The starting design is a helical minibinder of 93 residues, modelled against an Activator of Hsp90 ATPase homologue 1/2-like C-terminal domain-containing protein from Actinomycetes. Its first two helices make most of the contact, lying across target loops, strands and a neighbouring helix. Every structure and effect described here is a prediction, with no binding measurement behind it.

Target sequence: MAAPDREYTITVVLDAPRETVFRAWTDPESFTQWFGPRGFTTPLPTTSLDVRPGGAWSAVLVSPDGAKAPLGGVYHEVAAPERLVFTTGDPGNTEGAPASVAAVTLDDLGDGRTEMRFHQAGYNTDEAHAEAAKAGWLQFFDRLAEHVAAS

Starting binder: RRYTEEDYREFIRAVFRVLREEFGEEEQERFFRDVFRVMFRNGEVYELLARAPRLSPEEYDRVVDEFIDALARYTDLPPRVLERMRRRLKRLR

Structure prediction before any mutation:
């Protein structure tokens, strides 16, 4: 298996237990409240999360003026409440773009908080594309942090 | 002046409105996806416009210029469309 062209890890501490963070990734009613760029929505009716190995996920990001960008992938690993591995493209990615693999690992910090490690590997991509993808996930994770803290 | 989350939403509406005005339905879908991709990179636009302190007109114009430069770098949007978008966004100053 070839090494990925680019990879990165984002580590954040979330003010919520692992079970809450895991639900934010895997329960459509929670997922749709945080996923996406600021100012965009992810409507529940167009979100489908079949959270199991080999299951598909899909969602549609919607801009304030109604423009739509679909995205999705397949789950590779599901180990509640600590680990999720799935494929994804960047929001707005075109058909035929290289798949990327995301791995979420959740560690209980023992004080009601969770350490989330997010690792993404991209294939057939360049540094500028990887930096844009990382910046995007950082933006989404700001929303995730606000969402789970309010829960 | 001080910008708000609503100013950020108006910024985004202006971006997509130009695309709707310039392109037919088939090309619109492609360019919408391209702009969504660039919006990952523009978390800084949100920080400056929705959550940030006051911006001078010159600082606001630099935010617009950096955003348009990102679009030029990462998309195939024609230069005349990018310049129309730049002008439209600078009117929101």
């Amino acid at each position: 298996m070839a090494a990925p062209d680019r990879e990165y890890t984002i580590t954040v501490v979330l003010d919520a237990p692992r079970e809450t963070v895991f639900r934010a990734w895997t329960d459509p009613e929670s997922f749709t409240q945080w996923f996406g760029p600021r100012g965009f929505t992810t409507p529940l009716p167009t979100t489908s999360l079949d959270v199991r190995p080999g299951g598909a996920w899909s969602a549609v990001l919607v801009s304030p003026d109604g423009a739509k960008a679909p995205l999705g992938g397949v789950y590779h690993e599901v180990a509640a409440p600590e680990r999720l591995v799935f494929t994804t493209g960047d929001p707005g990615n075109t058909e035929g773009a290289p798949a990327s693999v995301a791995a979420v690992t959740l560690d209980d910090l023992g004080d009601g908080r969770t350490e989330m490690r997010f690792h993404q590997a991209g294939y057939n991509t360049d540094e500028a594309h990887a930096e844009a993808a990382k910046a995007g996930w950082l933006q989404f994770f700001d929303r995730l942090a606000e969402h789970v803290a309010a829960s | 002046r001080r910008y708000t989350e609503e100013d950020y939403r108006e910024f985004i509406r202006a971006v997509f409105r130009v695309l709707r005005e310039e392109f037919g339905e088939e090309e619109q879908e492609r360019f919408f996806r391209d702009v969504f991709r660039v919006m990952f990179r523009n978390g800084e636009v949100y920080e400056l416009l929705a959550r940030a302190p006051r911006l001078s007109p010159e600082e606001y114009d630099r935010v617009v210029d950096e955003f348009i430069d990102a679009l030029a770098r990462y998309t195939d949007l024609p230069p005349r469309v990018l310049e129309r978008m730049r002008r439209r966004l600078k009117r929101l100053r």

The binder's Ile12, Phe16, Phe36 and Met39 gather around the target's Phe40, while its Arg20 forms a salt bridge with target Asp65. Each trial mutates the incumbent, meaning the best binder so far, and is compared with it.

Trial 1 changes Arg51 to Ile in helix 3, and the design ranks worse. The arginine lies near target Arg38, so removing its positive charge might seem attractive, yet the variant has no reliable docked pose. A short, branched hydrocarbon may suit this polar edge poorly, though the contacts do not establish why. Arg51 stays.

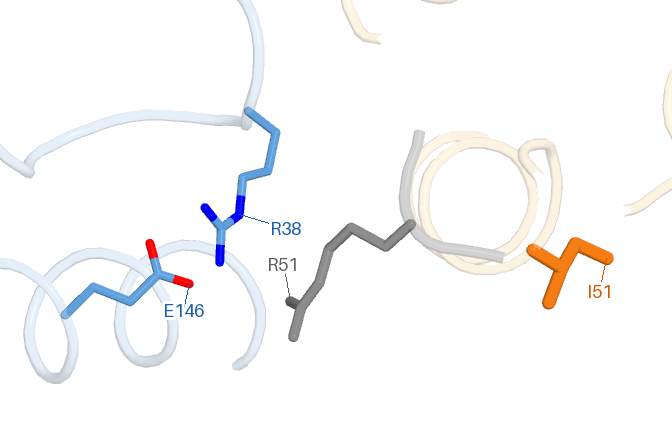
Arg51 to Ile, overlaid on the earlier pose near target Arg38 and Glu146, with the old side chain gray, the new one orange and target residues blue. Each close-up shows one of several predicted models, with close polar atoms joined by dashes; the description keeps to bonds found in a majority of the models.

Trial 2 combines Asp34 to Phe in helix 2 with Gly43 to Pro in helix 3, and predicted binding is greatly improved. Position 34 has no consistent target contact before or after, and proline gives up the glycine's faint contact with target Gln139. Proline restricts the backbone and phenylalanine could pack within the binder, so the benefit may be structural. Neither mutation can be credited alone, and both enter the incumbent.

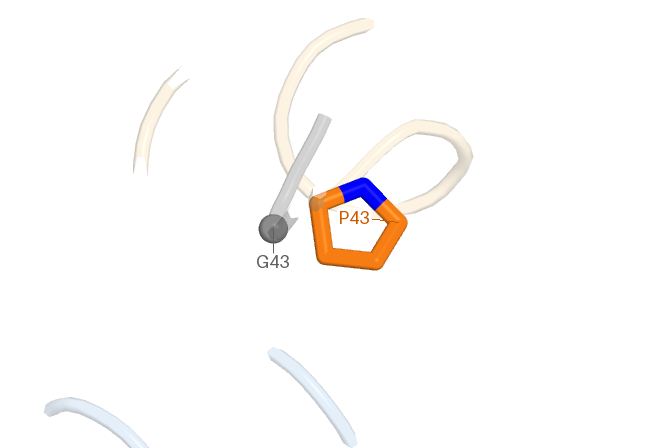
Gly43 to Pro, with the old binder overlaid on the new pose and no target residue near enough to draw.

Trial 3, Arg33 to Lys in helix 2, is expected to help. Neither side chain holds a steady target contact in this comparison. Elsewhere, binder Arg51 loses its close approach to the like-charged target Arg38, which might ease repulsion, but that is an indirect explanation at best. The lysine is carried forward.

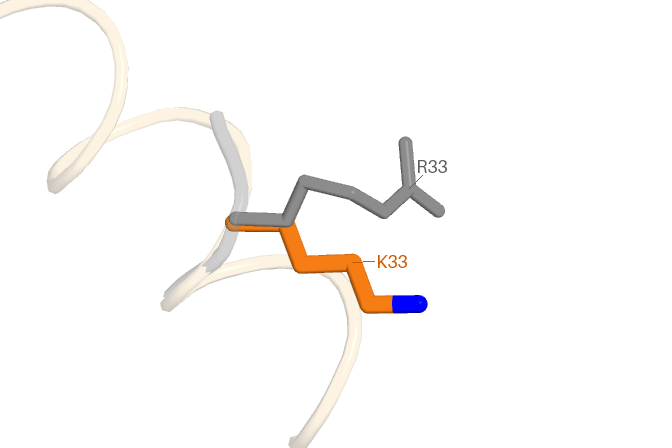
Arg33 to Lys, with no target residue within drawing range.

In trial 4, Tyr46 to Gln in helix 3 makes the design far less likely to bind, by the model. The tyrosine only grazes target Gln139, yet the variant cannot be placed with confidence. So light a contact hardly explains the loss; perhaps the ring also supports the binder's own helix packing. The incumbent keeps Tyr46.

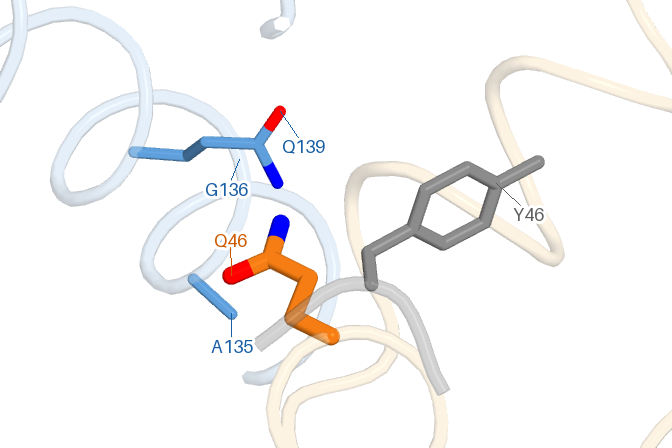
Tyr46 to Gln, superimposed on the earlier pose beside target Ala135, Gly136 and Gln139.

Trial 5 takes Tyr74 to Arg in helix 4 and ranks far worse. Neither residue steadily touches the target here, but helix 1 suffers. Binder Tyr8 loses its hydrogen bond to the target's Arg38 backbone and its packing on Gly39, and binder Arg13 loses its hydrogen bond to the target's Pro64 backbone. Replacing a ring with a charge may shift the helices against one another. The mutation is dropped.

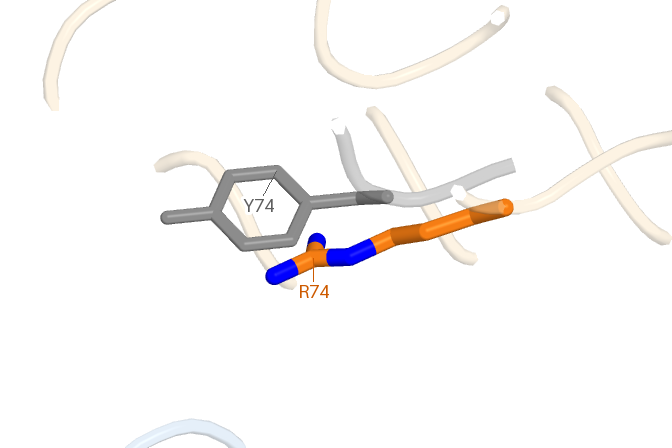
Tyr74 to Arg, where the target is too distant to be drawn.

With trial 6, Ile12 to Leu in helix 1, predicted binding is improved. Leucine keeps the packing on target Phe40 and Pro64 and adds Gly39. It is similarly hydrophobic but branches farther from the backbone, which plausibly fits this loop surface better. Binder Met39 also gains a backbone hydrogen bond to target Gln139. The gain comes despite two new like-charge approaches, binder Glu47 to target Asp142 and binder Arg51 to target Arg38. Leu12 joins the incumbent.

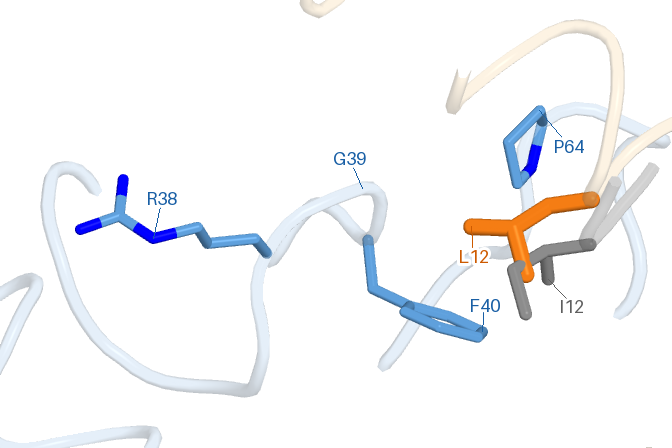
Ile12 to Leu among target Arg38, Gly39, Phe40 and Pro64.

Trial 7, Phe16 to Gln in helix 1, is predicted to be very harmful. The ring spans target Phe40, Ser63, Asp65 and Ala67, and with glutamine no dependable pose emerges. A flexible amide probably cannot replace that broad nonpolar face. Phe16 remains.

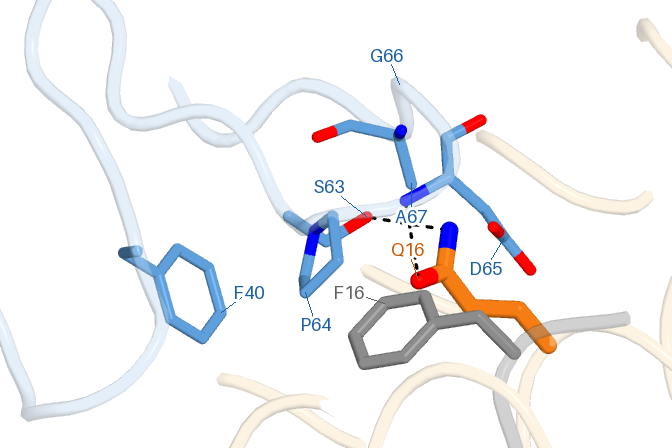
Phe16 to Gln beside target Phe40 and the stretch from Ser63 to Ala67.

Trial 8 pairs Arg20 to Asp in helix 1 with Arg41 to Pro in helix 2, and ranks far worse. Arg20 forms the salt bridge with target Asp65, whereas Arg41 only brushes target Ala128, His129 and Ala132. The variant has no convincing pose. Aspartate could repel Asp65 and proline could disrupt its helix, but their effects cannot be separated. Neither is kept.

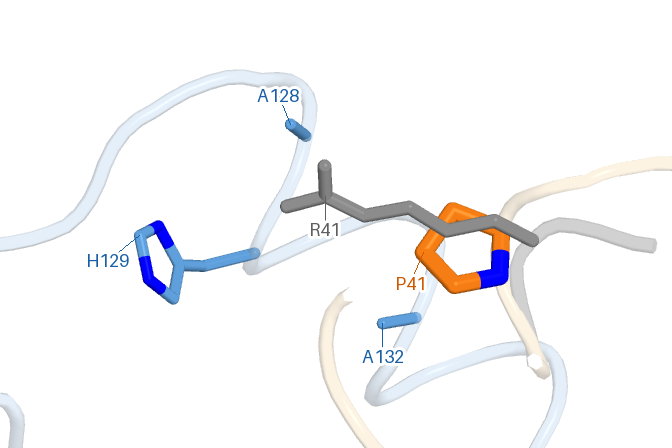
Arg41 to Pro near target Ala128, His129 and Ala132.

In trial 9, Gln28 to Leu in helix 2 sharply reduces predicted binding. Both residues pack on target Ala67, but only glutamine hydrogen-bonds to the target's Lys68 backbone. Binder Phe32 also loses target Val62, and binder Met39 loses its bond to target Gln139, although the binder's Phe40 picks up target Pro37. This strand seems to need a polar partner as well as packing, and Gln28 is retained.

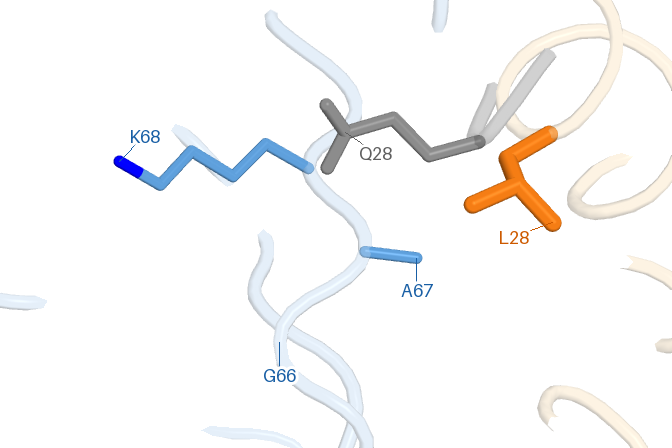
Gln28 to Leu next to target Gly66, Ala67 and Lys68.

Trial 10, Phe32 to Pro in helix 2, is expected to hurt badly. Phenylalanine covers target Phe40, Leu61 through Ser63 and Ala67 through Ala69; proline reaches only Ala69. Binder Gln28, Glu29 and Tyr46 lose packing too. The likely cost is both a missing ring and a distorted helix, since proline lacks the backbone NH that helical hydrogen bonding uses. The incumbent stands.

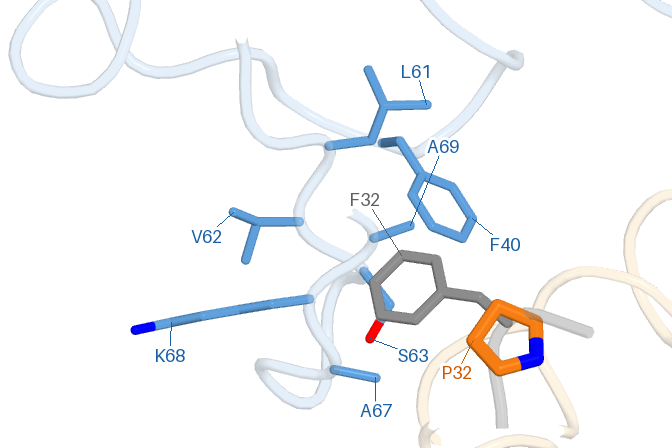
Phe32 to Pro against target Phe40, Leu61 to Ser63 and Ala67 to Ala69.

Trial 11 makes two mutations in helix 1, Arg9 to Gln and Leu12 to Asn, and the model finds binding much less likely. Both original residues pack on target Pro64, with leucine also covering Gly39 and Phe40. The variant's placement is uncertain. Putting asparagine into a hydrophobic contact is a reasonable suspect, but the Arg9 change may contribute. Both are discarded.

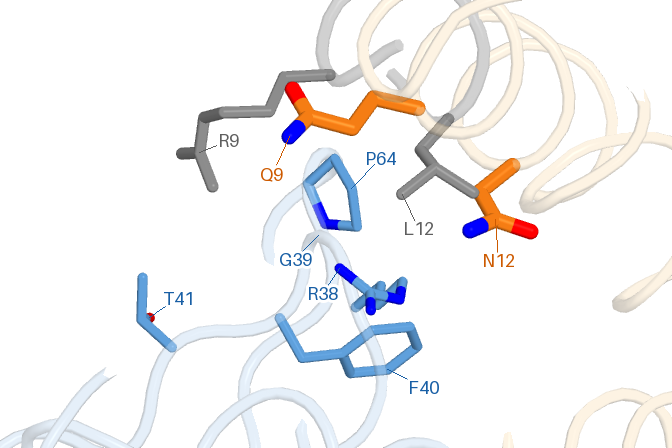
Arg9 to Gln and Leu12 to Asn by target Arg38 to Thr41 and Pro64.

For trial 12, Phe16 to His, predicted binding is greatly reduced. Phenylalanine's packing on target Phe40, Ser63, Asp65 and Ala67 again gives way to an unreliable pose. Histidine is aromatic but smaller and more polar, so together with the glutamine result this suggests a need for hydrophobic bulk. Phe16 stays.

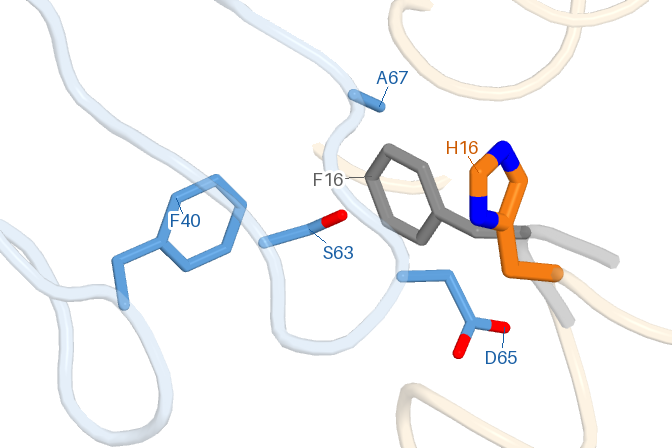
Phe16 to His facing target Phe40, Ser63, Asp65 and Ala67.

Trial 13, Gln28 to Arg, ranks far worse. Arginine keeps the packing on target Ala67 and adds a salt bridge with Asp65, but like leucine it forfeits the hydrogen bond to the Lys68 backbone. Binder Arg9 and Phe40 gain packing, while binder Tyr8 loses its hydrogen bond and Glu29 and Phe32 lose contacts. The new ion pair apparently cannot make up for glutamine's fit, and the mutation is rejected.

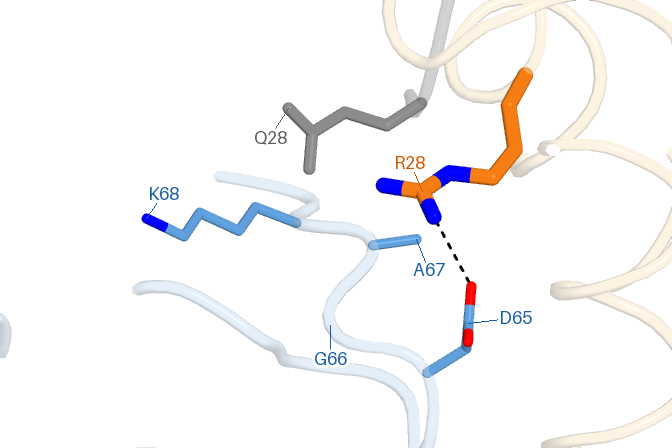
Gln28 to Arg alongside target Asp65, Gly66, Ala67 and Lys68.

Trial 14 changes Arg51 to Asp and is predicted to be strongly harmful. In the current incumbent, the arginine packs on target Arg38 despite their shared charge and forms a salt bridge with target Asp142. Aspartate makes no lasting contact, and binder Tyr8, Met39 and Tyr46 each lose an interaction. As with isoleucine, the replacement may lack the necessary reach and positive charge. Arg51 is kept.

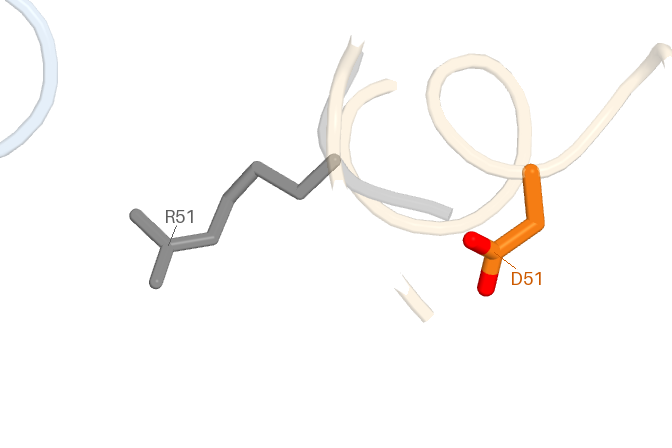
Arg51 to Asp, with the old binder superimposed on the new pose and no target residue close enough to show.

In trial 15, Arg20 to Met is expected to hurt considerably. The salt bridge with target Asp65 dwindles to a marginal touch. Methionine is long but uncharged, which points to the charge as the useful feature and agrees with the paired trial containing Asp20. The incumbent is unchanged.

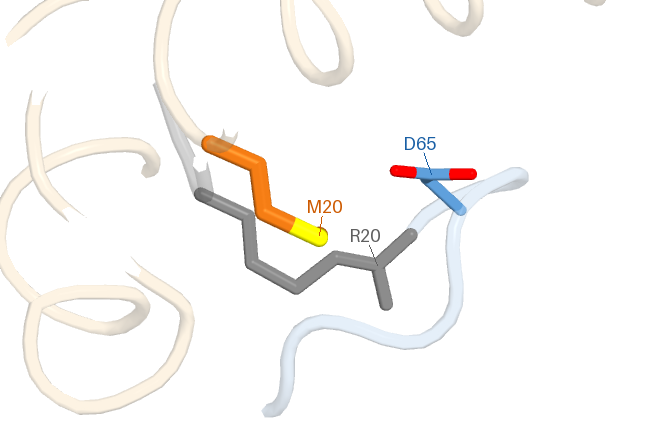
Arg20 to Met opposite target Asp65.

The best design overall comes from trial 6 and carries Ile12 to Leu, Arg33 to Lys, Asp34 to Phe and Gly43 to Pro. It ranks far better than the start and has a confidently predicted interface, in which Lys33 does form a salt bridge with target Glu95.

Final binder: RRYTEEDYREFLRAVFRVLREEFGEEEQERFFKFVFRVMFRNPEVYELLARAPRLSPEEYDRVVDEFIDALARYTDLPPRVLERMRRRLKRLR

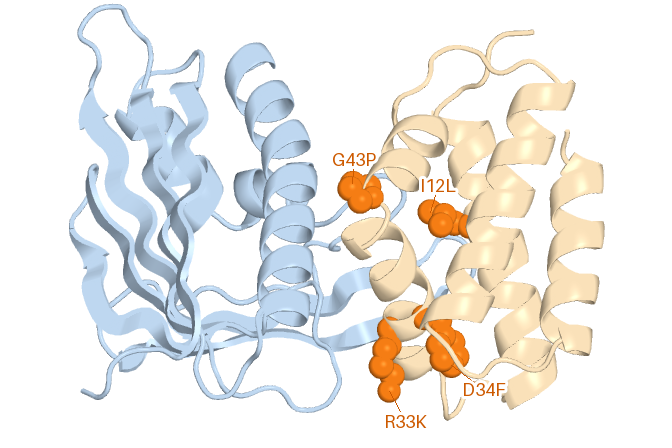
The final complex, with the target pale blue, the binder pale orange and side chains that differ from the start as orange spheres.

The predictions favor a hydrophobic centre over the target's Phe40 and nearby strands, with leucine at binder position 12 and phenylalanine at 16 and 32. The binder's Phe36 and Phe40 extend that surface, though neither is varied here. Around it, they favor specific polar partners: binder Arg20 for target Asp65, Gln28 for the target's Lys68 backbone, and Arg51 for target Asp142. They also favor keeping the binder's Tyr46 and Tyr74, with lysine at 33 and the Phe34 and Pro43 pair, although direct contacts explain little of those results.

The changes to avoid are polar residues in the centre, proline at 32, and loss of the arginines at 20 and 51. Adding a salt bridge or removing a like-charge neighbour is no guarantee of better predicted binding when the old side chain has other work to do.